The target is a putative pterin-4-alpha-carbinolamine dehydratase from Betaproteobacteria.

Target sequence: MNPLLTQKCKPLEGGQPMGPSEIEAHLRQSDGWTLKDGAIEKTYTFRNYHETMAFVNALAWIAHAEDHHPDLLVKYSSCQVRFNTHSVGGISINDFICAAKADALLG

Starting nanobody (VHH), numbered sequentially along the chain: QVQLQESGGGLVQAGGSLRLSCAASGNTNGMKLAGWYRQAPGKEREFVAGILVDATFYADSVKGRFTISRDNAKNTVYLQMNSLKPEDTAVYYCAAFMKRDRGLYWGQGTQVTVSS

Folding the sequences together gives this model.
């Protein structure tokens, strides 16, 4: 079990974003996630729109519970998920916690 | 087809307890994410509690009073509700994201009424 899966997102008022080496370390443990344009992102693929939307709604449930929300690009059979942390102006541990939970829906 | 059936709702005095159950039947293949939402009359459906693998989450309004758990052998998720308040009065809905078919399913709901 990814240890981030049992962690909870926390408010990060006034905190500092992760530096590049820390981001790279977490990405090595986050299969299929990459850093692009100030966010970590992954695209999940599905057989049809029903499966795609079920994933989207399950992920929304997690995002609401964690009070940490992704940007989503939803297509017929895929969903690109992007996380960043606006309060720190970059990437934080909350982004990787939520990425791990998104992966757990499908793994 | 997968069906979710809630049970355990009812009328209870403030300060009391109830235990809700949600059993999955049909073409069941295990739950990745399961949990509970509730909807009071005239209000939006709101998150109550969830369990993802072994990680549990709670809405702030129920933290410390409600406990979510599950029995994977029975494909059942439970919500133990203690120290109930009139504000907890709602229809409680079970939801689950299923392991293999990657579908999200909802139960029909069970009424919980907490009298003052």
């Amino acid at each position: 079990m990814n240890p981030l899966l049992t962690q909870k997102c926390k408010p990060l008022e006034g905190g500092q974003p992760m530096g590049p080496s820390e981001i790279e370390a977490h990405l090595r443990q986050s299969d299929g996630w990459t850093l692009k344009d100030g966010a970590i992102e992954k695209t999940y693929t599905f057989r049809n729109y029903h499966e795609t939307m079920a994933f989207v709604n399950a992920l929304a449930w997690i995002a609401h519970a964690e009070d940490h929300h992704p940007d989503l690009l939803v297509k017929y059979s895929s969903c690109q998920v992007r996380f960043n942390t606006h309060s720190v102006g970059g990437i934080s541990i909350n982004d990787f916690i939520c990425a791990a939970k998104a992966d757990a829906l499908l793994g | 087809q997968v069906q979710l059936q809630e049970s355990g709702g009812g009328l209870v005095q403030a300060g009391g307890s109830l235990r809700l159950s949600c059993a999955a039947s049909g073409n069941t293949n295990g739950m990745k994410l399961a949990g509970w939402y509730r909807q009071a009359p005239g209000k939006e459906r709101e998150f109550v509690a969830g369990i993802l693998v072994d990680a549990t989450f709670y809405a702030d309004s129920v933290k410390g009073r409600f406990t979510i758990s599950r029995d994977n052998a029975k494909n059942t998720v439970y919500l133990q509700m203690n120290s109930l308040k009139p504000e907890d009065t709602a229809v409680y809905y079970c939801a689950a994201f299923m392991k293999r078919d990657r579908g999200l399913y909802w139960g029909q709901g069970t009424q919980v009424t907490v009298s003052s």

All structures and binding effects described here are computed predictions, not measurements.

## Variant 1

K32→W/L33→F/L52→F/F57→L ranks far lower than the starting design, which remains the baseline. Originally, binder L33 lies against target A58, W61, I62 and L105, while binder K32 hydrogen-bonds to the backbone of target G107. Binder L52 and F57 meet target K101 and, respectively, A104 and A65. The variant cannot be placed reliably on the target. The new aromatic rings may crowd the interface, but no single substitution can be blamed.

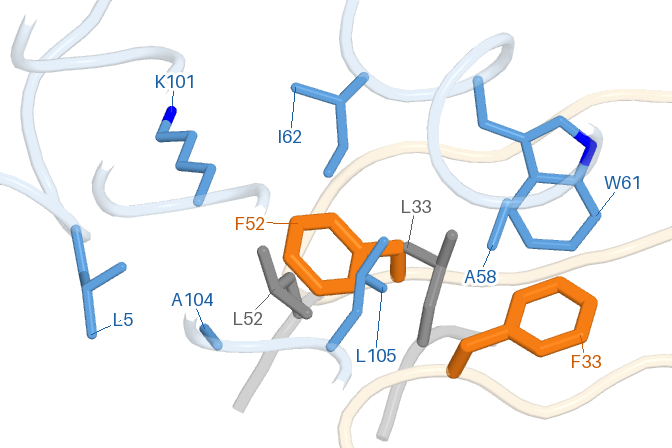
Binder L52→F and L33→F near target W61, I62 and L105, with old side chains gray, new ones orange and target residues blue. Each close-up shows one of several predicted models, with close polar atoms joined by dashes; the text goes by what most predictions agree on, which may be fewer bonds.

## Variant 2

A34→G/A55→Y/F97→I/R102→H is strongly disfavored by the calculation. In the baseline, binder F97 covers a hydrophobic patch formed by target A54, F55, A58, L105 and L106. Binder R102 also reaches target L106, binder A55 meets target L5 and T6, and binder A34 grazes target W61. No dependable binding geometry emerges for the variant, so the cause is unresolved.

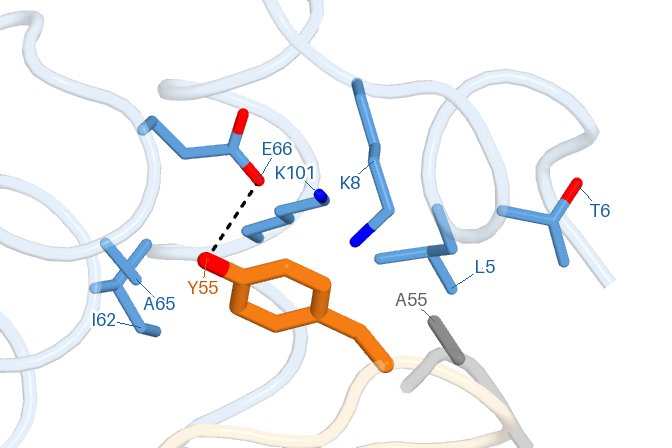
Binder A55→Y with target L5, T6, E66 and K101.

## Variant 3

With F97→R alone, predicted binding is much weaker. The arginine still touches target A58 and hydrogen-bonds to the backbone of L105, but gives up the ring's contacts with A54, F55 and L106. Binder R102 also loses target L106. A flexible, charged side chain appears to be a poor replacement for an aromatic ring on this nonpolar patch.

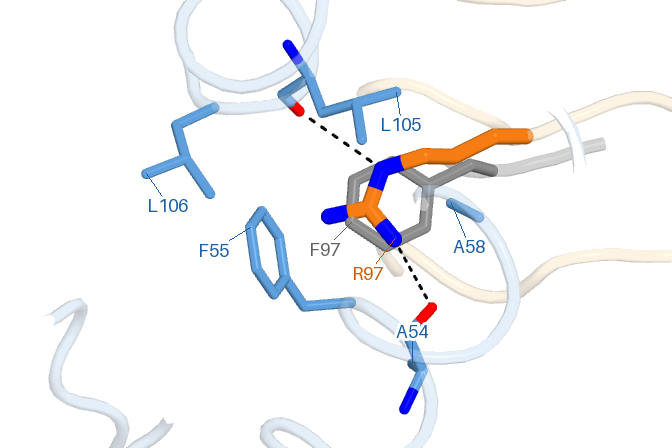
Binder F97→R with target A54, F55, A58, L105 and L106.

## Variant 4

Computed binding goes down sharply with L33→F/L52→Y/F57→L/R102→M. The replaced residues span the site, from target W61 and A65 to K101 and L106, and the variant's placement is too uncertain to assign new contacts. As in variant 1, both binder L33 and L52 become aromatic, which suggests limited room at one or both positions without isolating either.

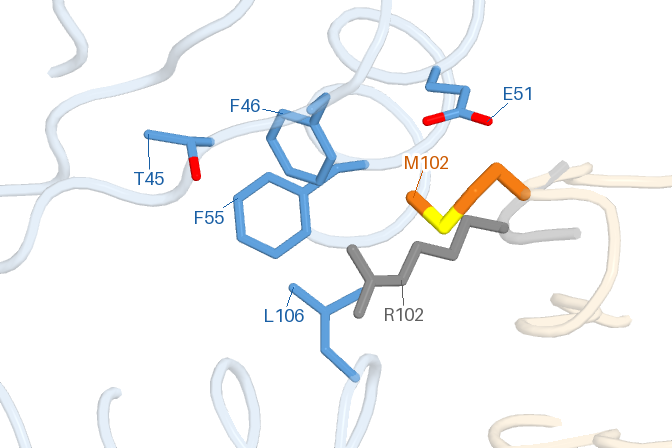
Binder R102→M with target F46, E51, F55 and L106.

## Variant 5

With R102→I, predicted affinity increases, and this variant becomes the baseline. The CDR3 residue leaves target L106 and settles against target F46 and E51. A compact, branched hydrocarbon plausibly suits the phenyl ring and the aliphatic part of the glutamate. New CDR2 contacts may also contribute: binder L52 reaches target I62, binder F57 reaches target E66, and the backbone of binder T56 hydrogen-bonds to target K8.

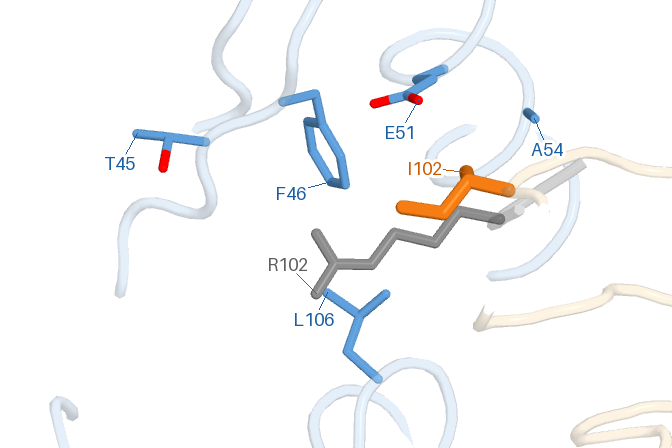
Binder R102→I with target F46, E51 and L106.

## Variant 6

K99→R leaves predicted binding essentially unchanged and is not adopted at this step. Both side chains extend from CDR3 to rest against target L106, and arginine adds a hydrogen bond to that residue's backbone. The bond brings no evident gain, perhaps because water competes well for polar groups near the end of the target chain.

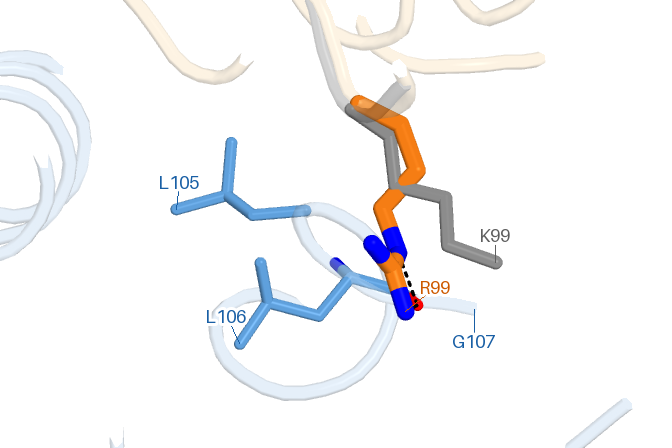
Binder K99→R with target L105, L106 and G107.

## Variant 7

D54→R ranks about level with the baseline and is not retained. The CDR2 aspartate only skims target T6, and arginine is similarly marginal against target M1 and T6. Binder L52 loses its contact with target I62. Tolerance of a charge reversal suggests that binder position 54 contributes little to the interface.

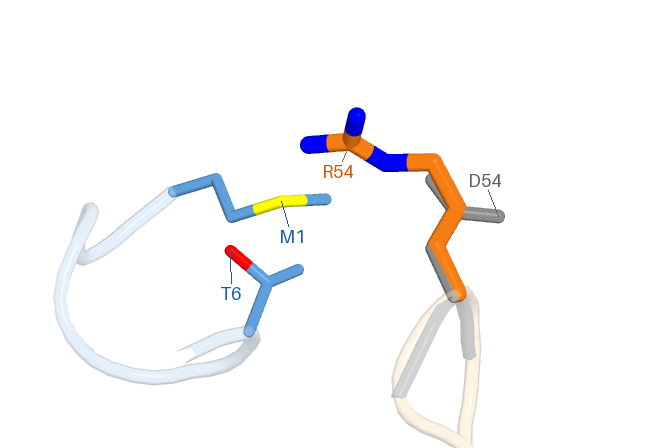
Binder D54→R with target M1 and T6.

## Variant 8

A55→W is neither favored nor disfavored, so alanine stays. Where this CDR2 alanine brushes target L5, T6 and K101, tryptophan lies against target I62, A65, E66 and K101, and binder F57 gains target W61. However, binder F47 loses target H64 and A65, and the hydrogen bond from binder T56 to target K8 disappears. The gains and losses seem to cancel.

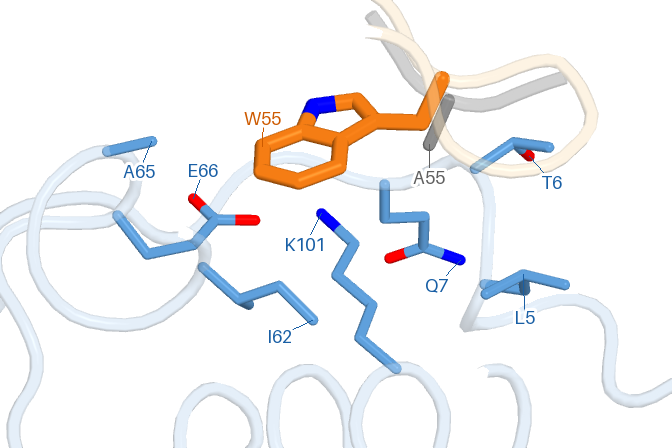
Binder A55→W with target I62, A65, E66 and K101.

## Variant 9

T56→L/F57→L/K99→R/G103→T ranks higher, and all four substitutions join I102 in the new baseline. In CDR3, binder T103 hydrogen-bonds to target H50, whereas glycine only grazed target A54, and binder R99 bonds to the backbone of target L106. In CDR2, binder L56 has no persistent contact and the bond to target K8 is lost. Binder L57 keeps target A65 but releases E66 and K101, while binder L52 gains target L105.

Since K99→R alone was neutral, the bond to target H50 is a plausible source of the gain, although no variant isolates it. The result also shows that F57→L, present in variants 1 and 4, is tolerated in this setting.

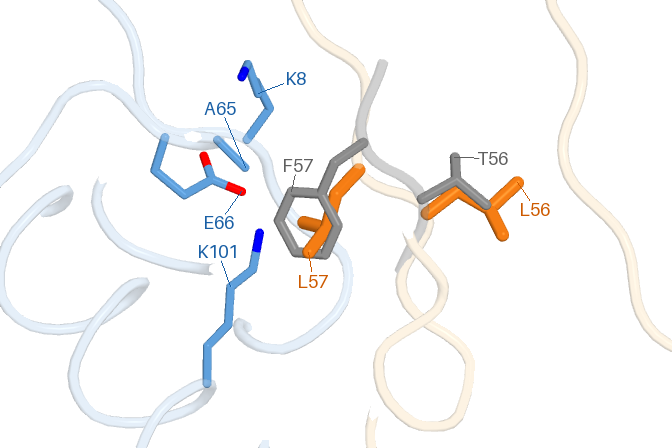
Binder F57→L and T56→L with target K8, A65, E66 and K101.

## Variant 10

Predicted affinity holds steady with M31→I, and the baseline is kept. Neither methionine nor isoleucine makes a lasting contact with the target from this CDR1 position, consistent with the lack of effect.

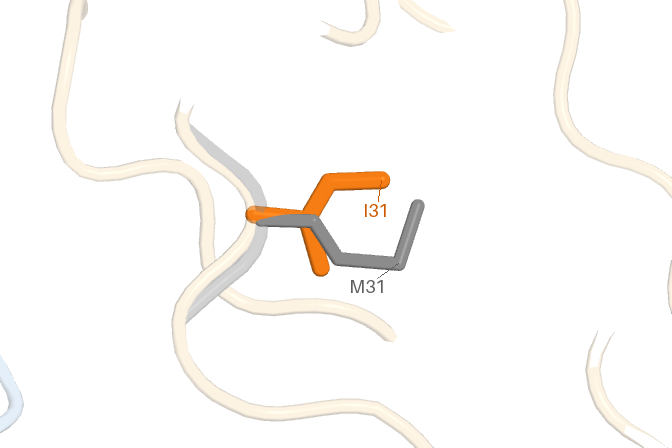
Binder M31→I, with no target residue near enough to be drawn.

## Variant 11

Y58→N/F97→L/R99→Q/I102→T makes predicted binding much weaker. Binder Y58 was only marginally in contact with target K8 and A65, but the three CDR3 residues together covered a surface running from target F46 and E51 to L105 and L106. The modelled complex is too uncertain to show what replaces these contacts. Reduced hydrophobic coverage by binder positions 97 and 102 would fit variants 3 and 5, but remains an inference.

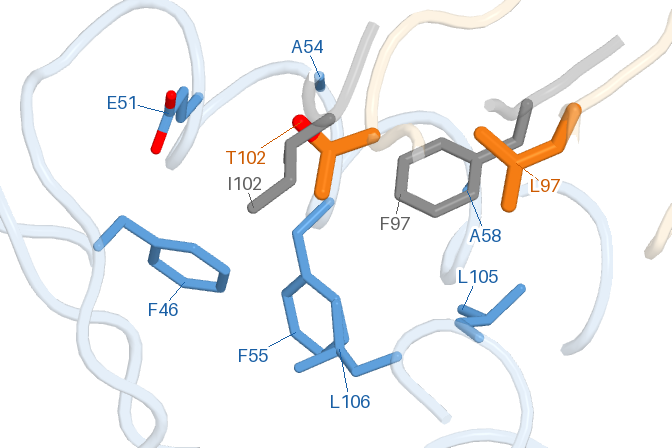
Binder F97→L and I102→T with target F46, E51, F55 and L106.

## Variant 12

A34→I has no appreciable effect on computed binding and is not carried forward. Like alanine, isoleucine at this CDR1 position makes only glancing contact with target W61. The extra bulk is apparently accommodated without adding useful interface.

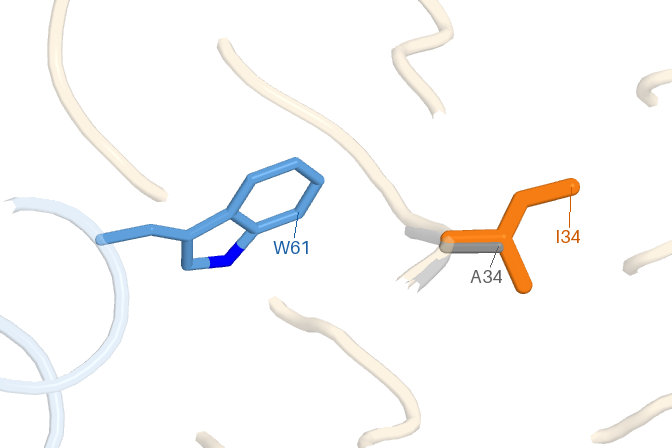
Binder A34→I with target W61.

## Variant 13

K32→S ranks about the same as the baseline, which keeps its lysine. Both residues touch target L105, and the hydrogen bond to the target backbone moves from G107 to L105. Binder R99 loses its bond to target L106, and binder L104 loses contact with target W61. Neither these interactions nor a positive charge at binder position 32 seems essential.

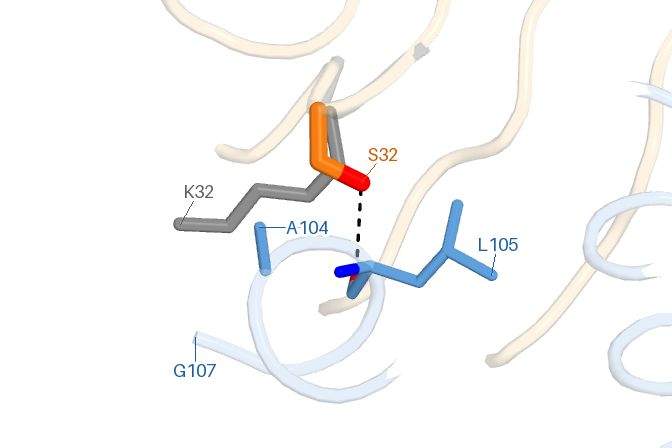
Binder K32→S with target A104, L105 and G107.

## Variant 14

Predicted affinity decreases steeply with K32→N/V53→P/A55→S/F97→Q. Binder Q97 hydrogen-bonds to the backbone of target L105 but abandons the hydrophobic patch, much as arginine did. Binder N32 bonds to the target backbone at A104 instead of G107, and binder S55 merely skims target E66. Binder P53 lacks the valine's contact with target L5, and neighbouring binder L52 loses target L5, I62 and A104. The lost nonpolar contact in CDR2 and CDR3 probably outweighs the new polar bonds, though individual contributions cannot be separated.

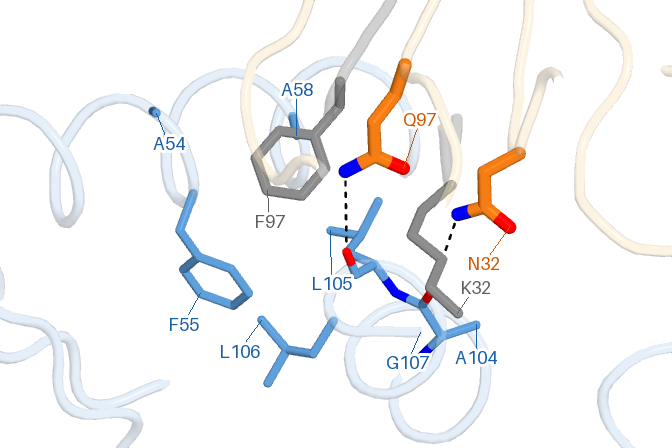
Binder F97→Q and K32→N with target F55, A104, L105 and G107.

## Variant 15

L33→N is heavily disfavored by the calculation. The CDR1 leucine bridges target A58 and W61 on one helix and L105 on another, whereas asparagine retains only L105. Binder K32 also stops resting against target L105, and binder L52 and V53 both lose target L5. Because the two side chains are similar in size, the penalty likely comes from placing a polar amide in a hydrophobic site.

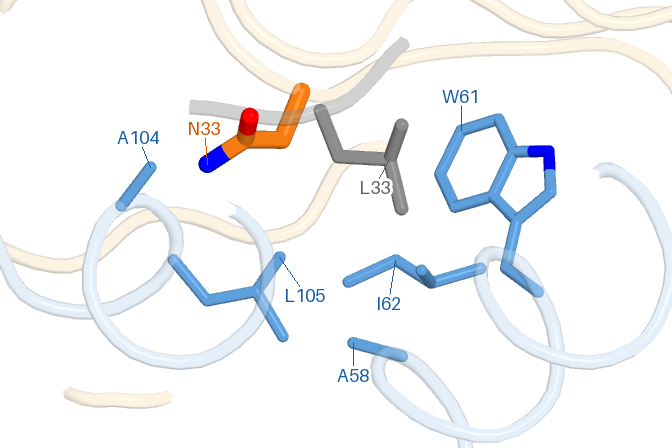
Binder L33→N with target A58, W61, I62 and L105.

## Variant 16

K32→F/L52→I/R99→V/T103→I ranks far lower than the baseline. The substitutions remove the side-chain groups that hydrogen-bond to target G107, L106 and H50. They also alter the branching of binder L52, which fits among target L5, I62, K101, A104 and L105. Either kind of change could be costly, but the calculation yields no trustworthy complex from which to judge.

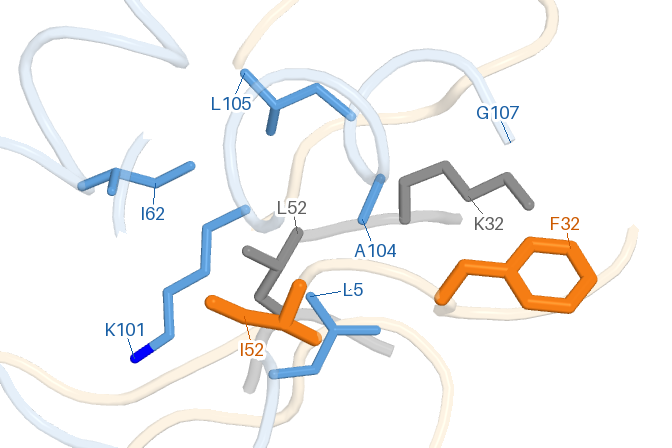
Binder L52→I and K32→F with target I62, A104, L105 and G107.

## Variant 17

With G50→D/L52→D/V53→G/L57→Q, all in CDR2, computed binding goes down markedly. Binder D50 hydrogen-bonds to target W61, and binder Q57 to target K8 and E66. However, binder D52 keeps just a faint contact with target A104, and binder G53 no longer reaches target L5. Other contacts shift too, with binder L33, F47 and F97 losing target A58, W61 and A54, respectively. Added hydrogen bonds again appear unable to make up for lost hydrophobic packing.

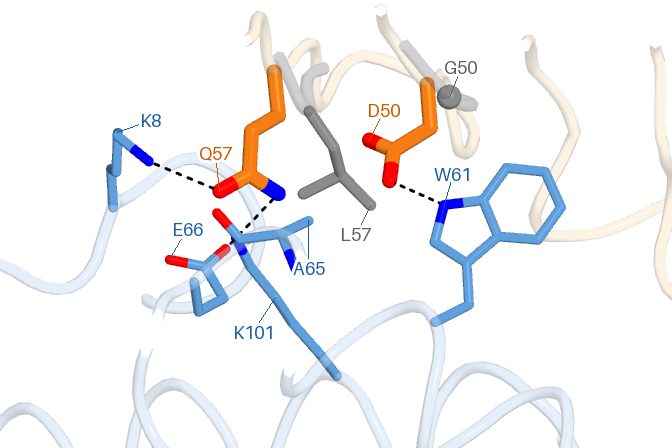
Binder L57→Q and G50→D with target K8, W61, A65 and E66.

## Variant 18

Predicted binding is weaker with R99→T, so arginine is retained. Threonine still touches target L106, but its hydrogen bond goes to the backbone of target L105 instead, and binder L52 loses contact with that residue. Since lysine and arginine ranked alike earlier, side-chain length or positive charge may matter more here than a particular hydrogen bond.

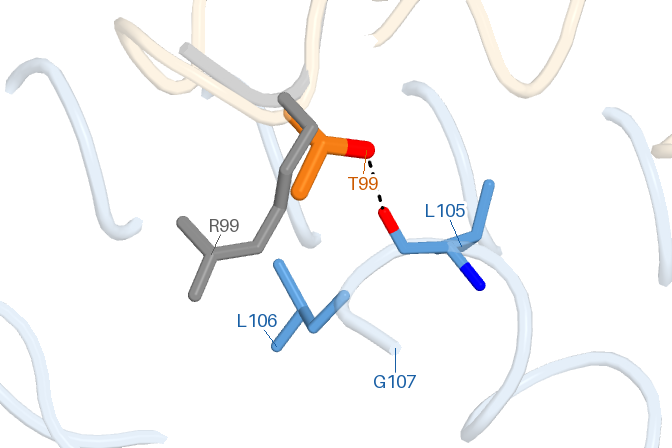
Binder R99→T with target L105, L106 and G107.

## Final design and interface preferences

The best design is variant 9, which carries T56→L/F57→L/K99→R/R102→I/G103→T relative to the starting nanobody. It ranks far higher than the start, and its interface is predicted with confidence.

Final sequence: QVQLQESGGGLVQAGGSLRLSCAASGNTNGMKLAGWYRQAPGKEREFVAGILVDALLYADSVKGRFTISRDNAKNTVYLQMNSLKPEDTAVYYCAAFMRRDITLYWGQGTQVTVSS

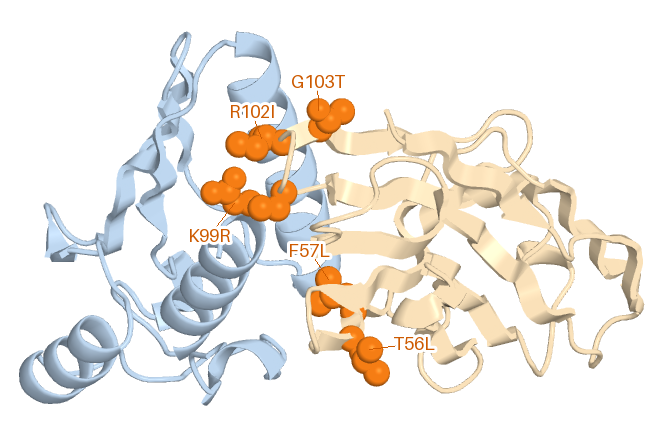
The final complex, with the target pale blue, the binder pale orange and side chains that differ from the start as orange spheres.

The predictions favor a binder that covers the target's helical surface around A58, W61, I62 and L105 with hydrophobic side chains. Single substitutions give the clearest support to binder F97 and L33. Binder L52 also appears central, although it is changed only in combination, and framework residues Y37 and F47 supply aromatic contacts to target W61.

Around this core, the calculation prefers isoleucine at binder position 102, against target F46 and E51, and a long basic residue at binder position 99, beside target L106. A hydrogen-bonding threonine at binder position 103, facing target H50, belongs to the preferred combination. Binder positions 31, 32, 34, 54 and 55 each tolerate the single substitution tried, without predicted gain.

The predictions argue against polar or charged residues at binder positions 33 and 97, and probably 52, and less conclusively against enlarging both L33 and L52 to aromatics. They favor adding hydrogen bonds only where the hydrophobic core stays intact.